Biochemist: This site asks a small helical binder to solve two problems at once. Much of the surface is greasy and wants to be covered, yet charged side chains of both signs sit around it, and exposed backbone offers hydrogen bonds. The target is a bacterial DAGKc domain-containing protein, and the binder is a three-helix miniprotein.
Target sequence: MKALLIVNPSAGGEQAKEYEQQAKEKLAMFFDEVEVKHTKEAGDATQFASEAVGVFDSVFAMGGDGTVNEAISGLAPHDHRPNFGFFPLGTVNDLARALAIPLDPQEAIDTFDIAHSRPIDIGQINDEYFMNVVAIGMIPAAINNVEVEEKTKLGKMAYFVSGLREVRKNESHQFDVALTAADETKQLSIESSTLIIGSSNSVGGFESLLPKASTKDGKLHLIYLKDSNLWETIKSIPELLKGVTESNEVLGYETFEKAEISLKGNTSIETNVDGDAGPELPVTIQLLPQHLTVYCGEEKNEETHSLRAEKQS
Starting binder, which serves as the parent sequence: SKEEDIDRRFPELYKKLRKKAKKKGMSSATAMILFAVFNRIYVKMKDDDDPEEIIDELIEILE

Structure prediction before any mutation:
């Protein structure tokens, strides 16, 4: 068996080379050949993962969320997808938590076991893939990408104010939404400033605001902000922090497998996909159920999780 | 001015919300909808007669 290890050498600081070597050594316990490729620029992990199809039996990513996302996006378009694994470096990785993969790089490497894997759902928007979330009608991703906000005090303040003023300029939109689930399609006319579509990976697993969701619930989740008065909006925040699984006076909520979303009229807006600029409306958003098999941490019942993971869903 | 006071204080509320979103249990979709809710409050608050009461309520909620 052959494994490809894709490494972002800029992640993990000075320890990155040590973790890379340890990951290579760990993988060599399970794979006859382990090839390492280093990313140099955005898109490299996607290219390396795509080229690995039909050549490698497994693909591994070592880096942050961006590297992991790029690698998965490189595999997702192919019919025959190698198993995927990853060793998180640096920041928090939401997928690692959902799959019980340790966030400490050394522990993630030390506990890796080829026998532990399960399928995960992947989101698709037009020709792109997403792991977590699509936002529509929100102001630029800079407000929703909080990493920039932590770098400088003065930059943070000006950045927040600029982003908040962009929200003030945004008007409610009239969306035409067709949601398909279980071979039934429903048509909605939604007036909102904001639509948010979450995959099960972004809503699932742990003490989340949507506590019933999982990485394999077979659904995408539409949340949208209804028109409501200021105090109703403020009072909804504690409920959101406890978890919301249904529509209320402030939020609309739907589940679906496929959506067609467009604006009424002759204008269009861009989407934001996992924090980056995405396609303009109209879009087709769909779930690719159980689209990728991913090596995971031990979840308590190893025998039923490994080769019989589908029976646990 | 009232608008200047809001613009000074509201970024601190975003910092508190971000800290809650980084706690290991809040999904990315939930974090985005909470940010959208806070953005709406910011916009509507500038037209309200008592933005201080609104800010005090948000601080209490985010404790």
């Amino acid at each position: 068996m052959k494994a490809l290890l894709i490494v972002n050498p800029s992640a993990g600081g000075e320890q990155a080379k040590e973790y890379e070597q340890q990951a290579k050594e760990k993988l060599a316990m399970f794979f006859d050949e382990v090839e390492v490729k280093h990313t140099k620029e955005a898109g490299d992990a996607t290219q390396f993962a795509s080229e690995a199809v039909g050549v490698f039996d497994s693909v591994f990513a070592m880096g942050g969320d961006g590297t992991v996302n790029e690698a998965i996006s490189g595999l997702a378009p192919h019919d025959h997808r190698p198993n995927f694994g990853f060793f998180p470096l640096g920041t928090v990785n939401d997928l690692a938590r959902a799959l019980a993969i340790p966030l400490d790089p050394q522990e993630a490497i030390d506990t890796f076991d080829i026998a532990h894997s399960r399928p995960i759902d992947i989101g698709q928007i037009n020709d792109e893939y997403f792991m977590n979330v699509v936002a529509i009608g929100m102001i630029p991703a800079a407000i929703n990408n909080v990493e920039v906000e932590e770098k400088t005090k003065l930059g943070k303040m000006a950045y927040f104010v600029s982003g908040l003023r962009e929200v003030r300029k945004n008007e409610s939109h009239q969306f035409d939404v067709a949601l398909t689930a279980a071979d039934e399609t429903k048509q909605l006319s939604i007036e909102s400033s904001t639509l948010i579509i979450g995959s099960s990976n972004s809503v699932g697993g742990f003490e989340s605001l949507l506590p019933k969701a999982s990485t394999k619930d077979g659904k995408l989740h539409l949340i949208y902000l209804k028109d409501s008065n200021l105090w109703e909006t403020i009072k909804s925040i504690p409920e959101l922090l406890k978890g919301v699984t249904e529509s209320n006076e402030v939020l609309g909520y739907e589940t679906f497998e496929k959506a067609e979303i467009s604006l009424k009229g002759n204008t269009s807006i861009e989407t934001n996909v996992d924090g980056d600029a995405g396609p303009e409306l109209p879009v087709t958003i769909q779930l690719l159920p159980q689209h990728l098999t991913v090596y995971c941490g031990e979840e308590k019942n190893e025998e039923t999780h490994s080769l019989r993971a589908e029976k646990q869903s | 001015s009232k608008e200047e006071d809001i613009d000074r204080r509201f970024p601190e509320l975003y910092k508190k919300l971000r800290k809650k979103a980084k706690k290991k249990g809040m999904s990315s979709a939930t974090a985005m909808i909470l940010f959208a809710v806070f953005n709406r409050i910011y916009v509507k608050m500038k037209d309200d007669d008592d933005p201080e009461e609104i800010i005090d309520e948000l601080i209490e909620i985010l404790e």

Structural biologist: One caution: both the structures and the outcomes here are computed from a model's view of the interface, and nothing has been measured.

Biochemist: Start on helix 1 of the binder, with R18F and K24F together. Would you expect them to loosen this binder's predicted hold on the target?

Structural biologist: No, the predicted hold is about unchanged, so the parent sequence stays. R18 forms a salt bridge with the target's E149; F18 packs against I143 instead. K24 has no steady contact, while F24 reaches L209. Elsewhere, P11 loses M157. Perhaps the new greasy contacts roughly repay the lost charge pair.

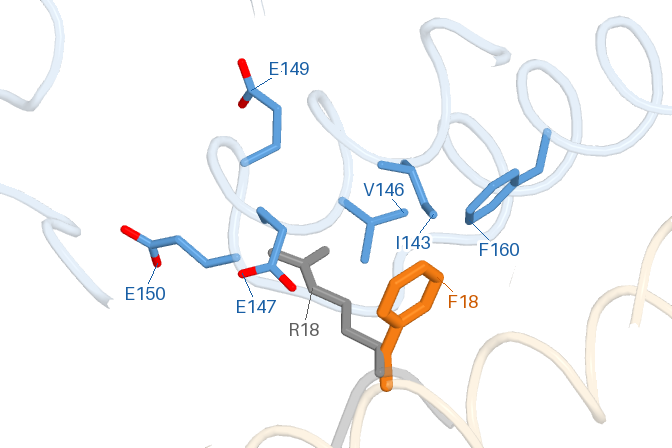
R18F on the binder, with target residues I143, V146, E147, E149, E150 and F160; the old side chain is gray, the new one orange and the target's residues blue. In every panel, a dashed line is a polar contact in that particular model; some don't hold up in repeat predictions, and the text doesn't count them.

Biochemist: Next, Y14F on helix 1 with E53D and L58R on helix 3. How would you characterise their impact on the modelled bound state?

Structural biologist: The bound state is predicted to be destabilised, and the parent sequence stands. Y14 packs on F160 and L164, but F14 keeps only F160. E53 lies against W231, and the shorter D53 loses it. R58 still covers I234, as L58 does, and adds W231. A likely factor is the charge that L58R brings to a greasy patch, though the three mutations can't be separated.

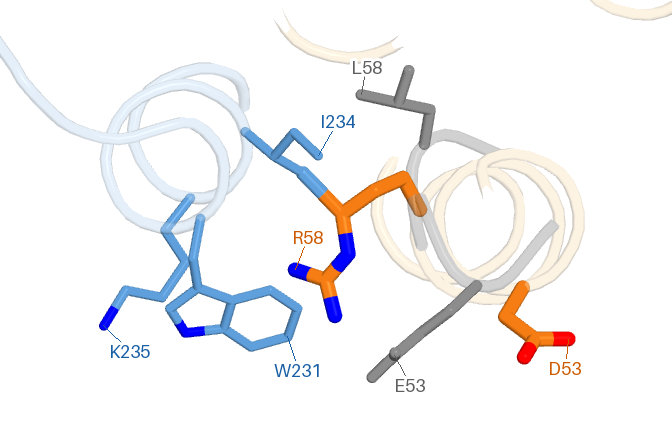
L58R and E53D, with target residues W231, I234 and K235.

Biochemist: Now P11I on helix 1 and A29G near the start of helix 2. Relative to the parent sequence, would you expect predicted binding to rise or fall?

Structural biologist: It most likely rises, on the prediction; both mutations join the parent sequence. P11 packs on M157 alone, whereas I11 covers M157, F160 and V161. A29 makes only light contacts, while G29 forms a backbone-to-backbone hydrogen bond with S202. The broader greasy contact at 11 probably helps, but the pair is untested apart.

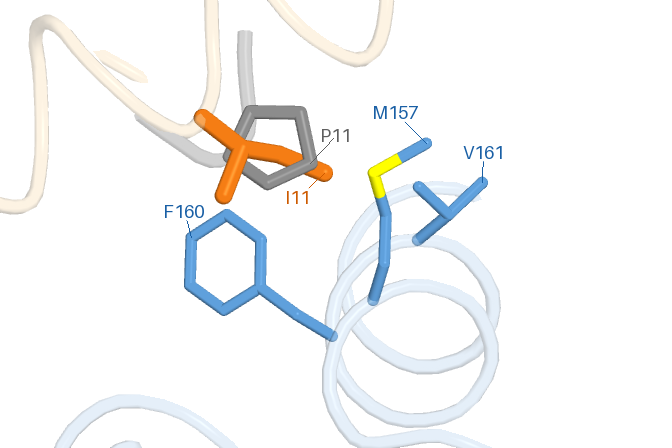
P11I, with target residues M157, F160 and V161.

Biochemist: Take F38M on helix 2, with E53L and L58R on helix 3. Characterise their effect on predicted binding to the target.

Structural biologist: Strongly unfavourable: predicted binding suffers badly, and the parent sequence is kept. F38 packs on I237, which M38 only grazes. L53 loses E53's contact with W231, and neighbouring I54 loses that tryptophan too. R58 stays on I234. Again, a charge replacing a greasy side chain there may be part of the trouble, but it has company.

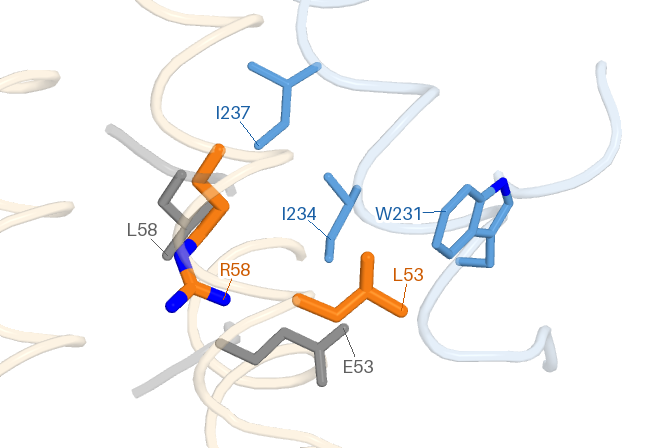
L58R and E53L, with target residues W231, I234 and I237.

Biochemist: Consider R18G on helix 1, plus T30D and M32Y on helix 2. Would you expect them to loosen the predicted hold?

Structural biologist: No, the hold is predicted to stay about the same, and the parent sequence with it. R18 now hydrogen-bonds to the backbone of I143; G18 has no steady contact. T30 bonds to S202 backbone-to-backbone and, through its side chain, to the backbone of V203; D30 merely brushes F206 and S208. Y32 keeps V133 and I196, trades I143 for A135, and gains a hydrogen bond to N272. That new polar contact may offset some of the losses.

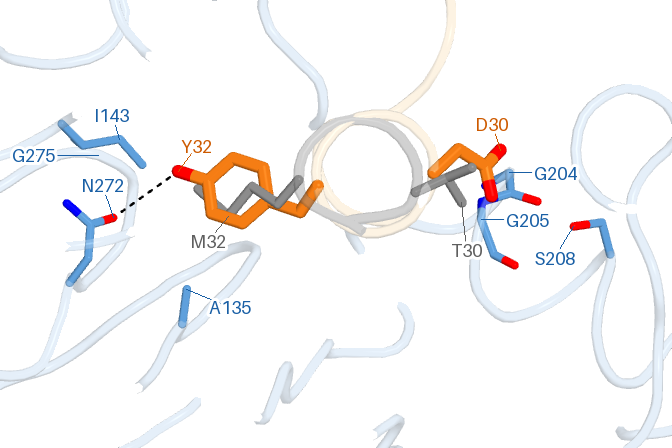
M32Y and T30D, with target residues A135, I143, G204, G205, S208, N272 and G275.

Biochemist: What about T30I and I33T on helix 2, with E57M on helix 3? How would you characterise the impact on the modelled bound state?

Structural biologist: The bound state is predicted to be stabilised, and all three mutations are carried forward. I30 gives up T30's hydrogen bonds to S202 and V203 and packs on L240. T33 keeps I33's contact with L251, gains L240, and loses I196 and I223. E57 touches W231; M57 covers both W231 and I234. Swapping a charge for a greasy side chain at 57 plausibly suits that patch, though its share of the gain is unknown.

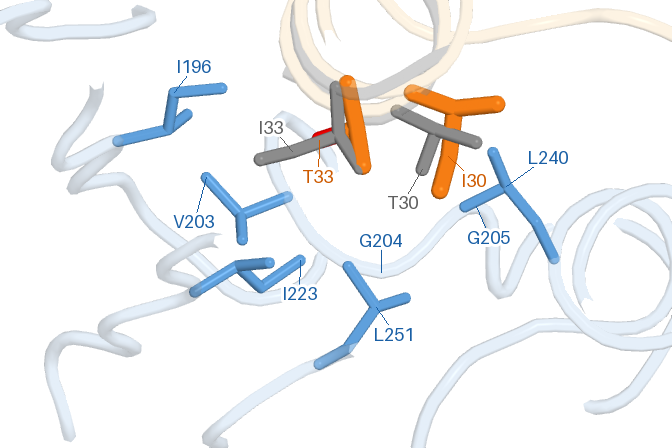
T30I and I33T, with target residues I196, V203, G204, G205, I223, L240 and L251.

Biochemist: Then K15H on helix 1, with F38Y and I41L on helix 2. Relative to the parent sequence, does predicted binding rise or fall?

Structural biologist: Predicted binding falls, by a large margin; the parent sequence remains. K15 has a salt bridge with E149, while H15 only skims K156. Y38 keeps I237. I41 packs on L230, T233 and I234, and L41 loses L230. K22 also loses its salt bridge with E147. The missing charge pairs may contribute, but no single mutation can be blamed.

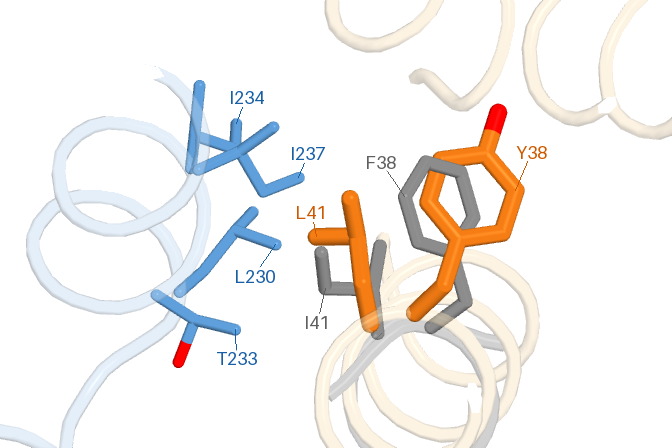
I41L and F38Y, with target residues L230, T233, I234 and I237.

Biochemist: Try Y42N and K44L, both on helix 2. Characterise their effect on predicted binding.

Structural biologist: Neutral: predicted binding is about unaltered, so the parent sequence doesn't change. Y42 lightly touches R165, and N42 lightly touches R168. K44 packs on L230; L44 does too, adding N229. With one light contact replacing another and L230 still covered, little change seems reasonable.

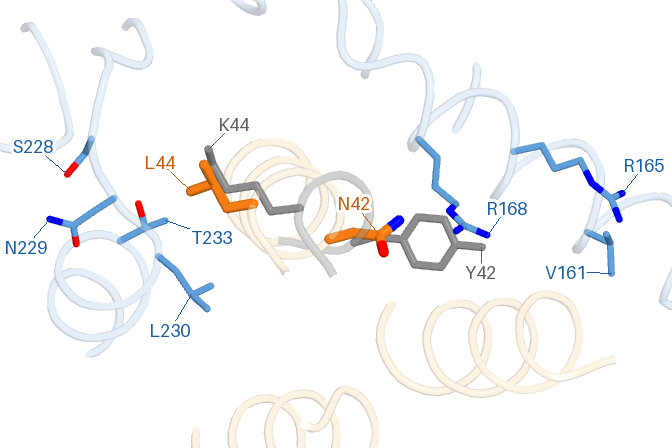
K44L and Y42N, with target residues V161, R165, R168, S228, N229, L230 and T233.

Biochemist: Now M26E in the loop before helix 2, with A31I and I41W on that helix. Would you expect them to loosen the predicted hold?

Structural biologist: Yes, drastically, on the prediction, and the parent sequence stays. The model can't place this variant with confidence, so there are no new contacts to read. In the parent, M26 grazes R97, A31 has no steady contact, and I41 packs on L230, T233 and I234. Tryptophan is much bulkier than isoleucine and may not fit there, but that is only one of three changes.

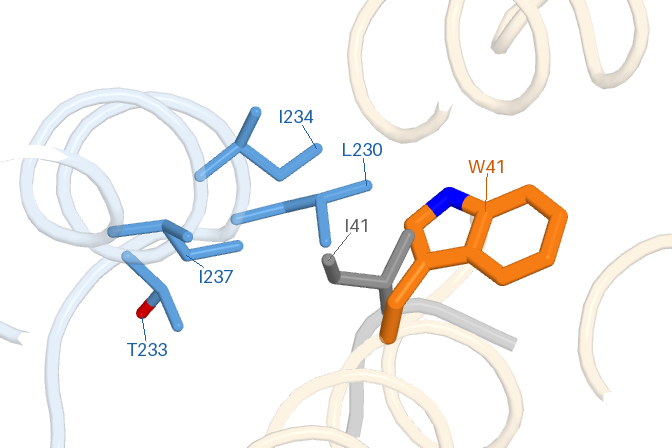
I41W, with target residues L230, T233, I234 and I237.

Biochemist: And N39G with I41H, again on helix 2? How would you characterise the impact on the modelled bound state?

Structural biologist: The bound state is predicted to be severely destabilised, and the parent sequence is retained. Here too the binder has no reliable placement. The parent's N39 packs on V167, and I41 on its usual trio. Glycine tends to loosen helices and histidine is more polar than isoleucine, so either could hurt.

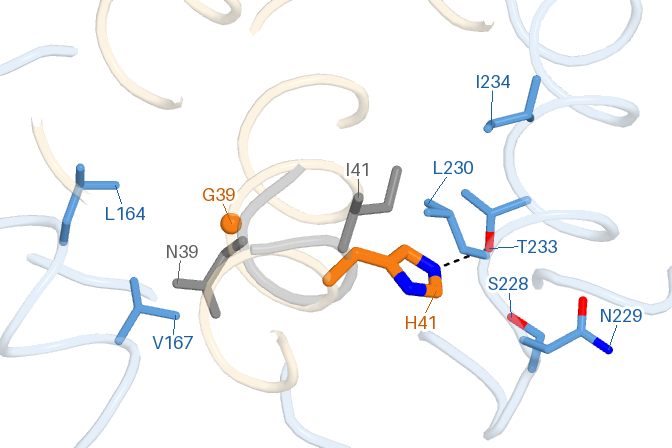
I41H and N39G, with target residues L164, V167, S228, N229, L230, T233 and I234.

Biochemist: Next, K15R on helix 1, V37T on helix 2 and I54F on helix 3. Relative to the parent sequence, does predicted binding rise or fall?

Structural biologist: Predicted binding falls heavily, and the parent sequence is kept. The bound arrangement is again uncertain. In the parent, K15 pairs with E149, V37 lightly touches several residues including I237 and L240, and I54 packs on L230. K15R preserves the positive charge, so lost charge isn't the explanation. The larger ring at 54 might crowd the site, but the contacts can't settle it.

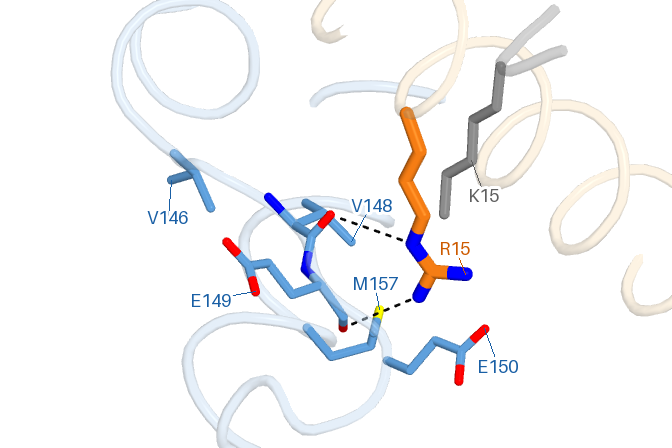
K15R, with target residues V146, V148, E149, E150 and M157.

Biochemist: Consider A21V on helix 1 and I54A on helix 3. Characterise their effect on predicted binding.

Structural biologist: Favourable: binding is predicted to improve, and both mutations enter the parent sequence. A21 grazes L241, while V21 has no steady contact. A54 touches L230 and I234 only lightly, where I54 packs on L230. Meanwhile K20, M26 and L34 all gain L241, though K15 loses its salt bridge with E149. The direct contacts don't explain the gain; the added cover on L241 may.

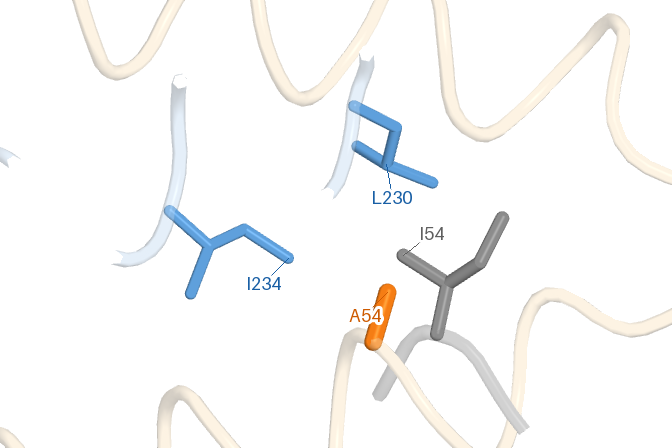
I54A, with target residues L230 and I234.

Biochemist: Now K20R on helix 1 and V43A on helix 2. Would you expect them to loosen the predicted hold?

Structural biologist: Yes, the hold is predicted to loosen, so the parent sequence is unchanged. K20 packs on L241, which R20 only brushes, along with F206. V43 lightly touches R168; A43 does the same and also grazes N170. M26 loses L241, and R40 loses T233. Reduced cover on L241 is a plausible reason.

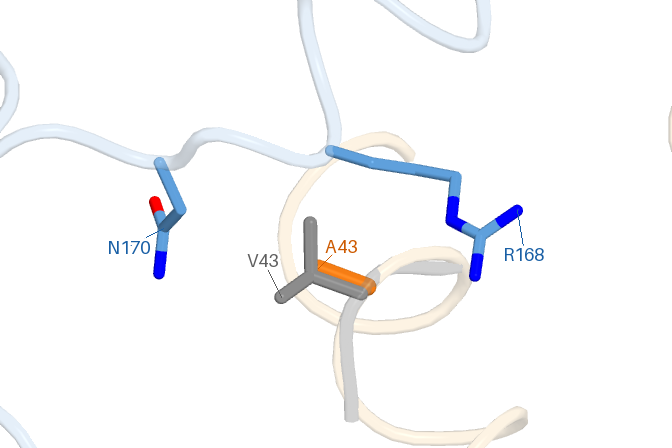
V43A, with target residues R168 and N170.

Biochemist: Take S28T, F35Q and K44L, all on helix 2. How would you characterise the impact on the modelled bound state?

Structural biologist: The bound state is predicted to be stabilised, and the parent sequence takes up all three. T28 keeps S28's hydrogen bonds to D94 and adds packing on V133. F35 packs on A142 and I143; Q35 covers P140, I143 and V146. K44 has a salt bridge with D227, a hydrogen bond to the backbone of S228 and packing on L230, of which L44 retains only the last. Threonine's extra methyl group probably helps at 28, but the trio isn't separated.

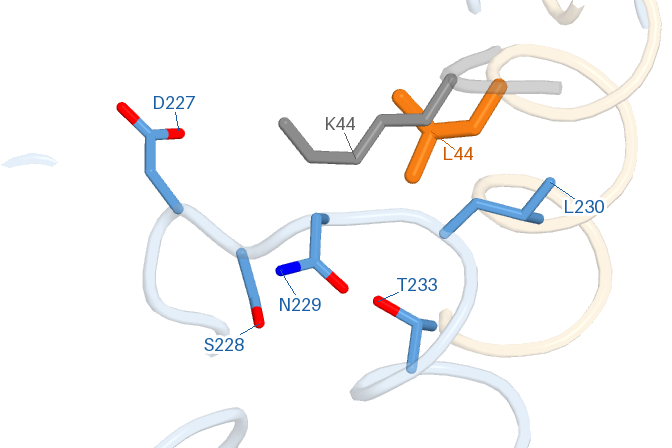
K44L, with target residues D227, S228, N229, L230 and T233.

Biochemist: And T33F, L34F and Q35E, also on helix 2? Relative to the parent sequence, would you expect predicted binding to rise or fall?

Structural biologist: Neither; predicted binding stays about level, and the parent sequence is kept. T33 packs on L240 and L251, while F33 adds I196, I223 and L225. F34 keeps L34's contacts with L240 and L241 but loses I143. E35 only grazes M138 and N144, losing Q35's packing. The binder also shifts. Greasy gains at 33 may be cancelled by losses at 35.

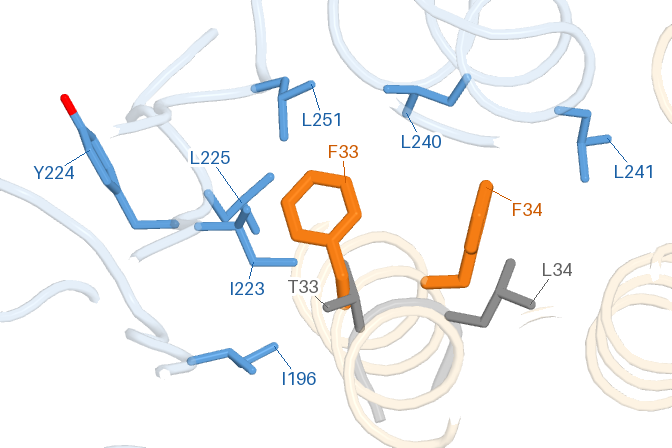
T33F and L34F, with target residues I196, I223, Y224, L225, L240, L241 and L251.

Biochemist: So which design finishes on top?

Structural biologist: The parent sequence carrying S28T, F35Q and K44L, along with the mutations kept before them. It is predicted to be far better than the starting binder.
Best design: SKEEDIDRRFIELYKKLRKKVKKKGMSTGIAMTLQAVFNRIYVLMKDDDDPEEAIDMLIEILE

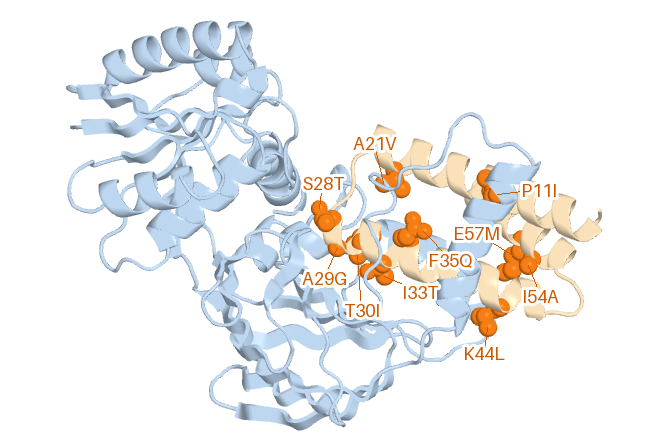
The whole final complex, with the target pale blue, the binder pale orange, and the side chains that differ from the start shown as orange spheres.

Biochemist: What, then, does this target want from a binder?

Structural biologist: The predictions favor greasy cover in the right sizes. On helix 3, keep L58 against I234: both variants with arginine there are predicted to fare worse, though never with arginine alone. M57 suits W231 and I234. At 54, alanine appears in a predicted gain and phenylalanine in a heavy predicted loss, which hints at a preference for small.

On helix 2, keep I41 over T233, I234 and I237. Leucine, tryptophan and histidine all appear in heavy predicted losses, always with companions. L44 is acceptable on L230 despite losing polar contacts. T28 bonds to D94, while G29 and I30 bond to the backbone of S202.

On helix 1, I11 covers M157 and F160. Keep K15 near V148 and E149, since histidine and arginine both appear in heavy predicted losses, again in company. Position 18 looks tolerant: phenylalanine and glycine each come out neutral alongside other mutations.

Avoid charge over I234, bulk at 54 and any casual replacement of I41. Because nearly every lesson comes from combined mutations, single changes at 41, 54 and 58 would be the most informative next comparison.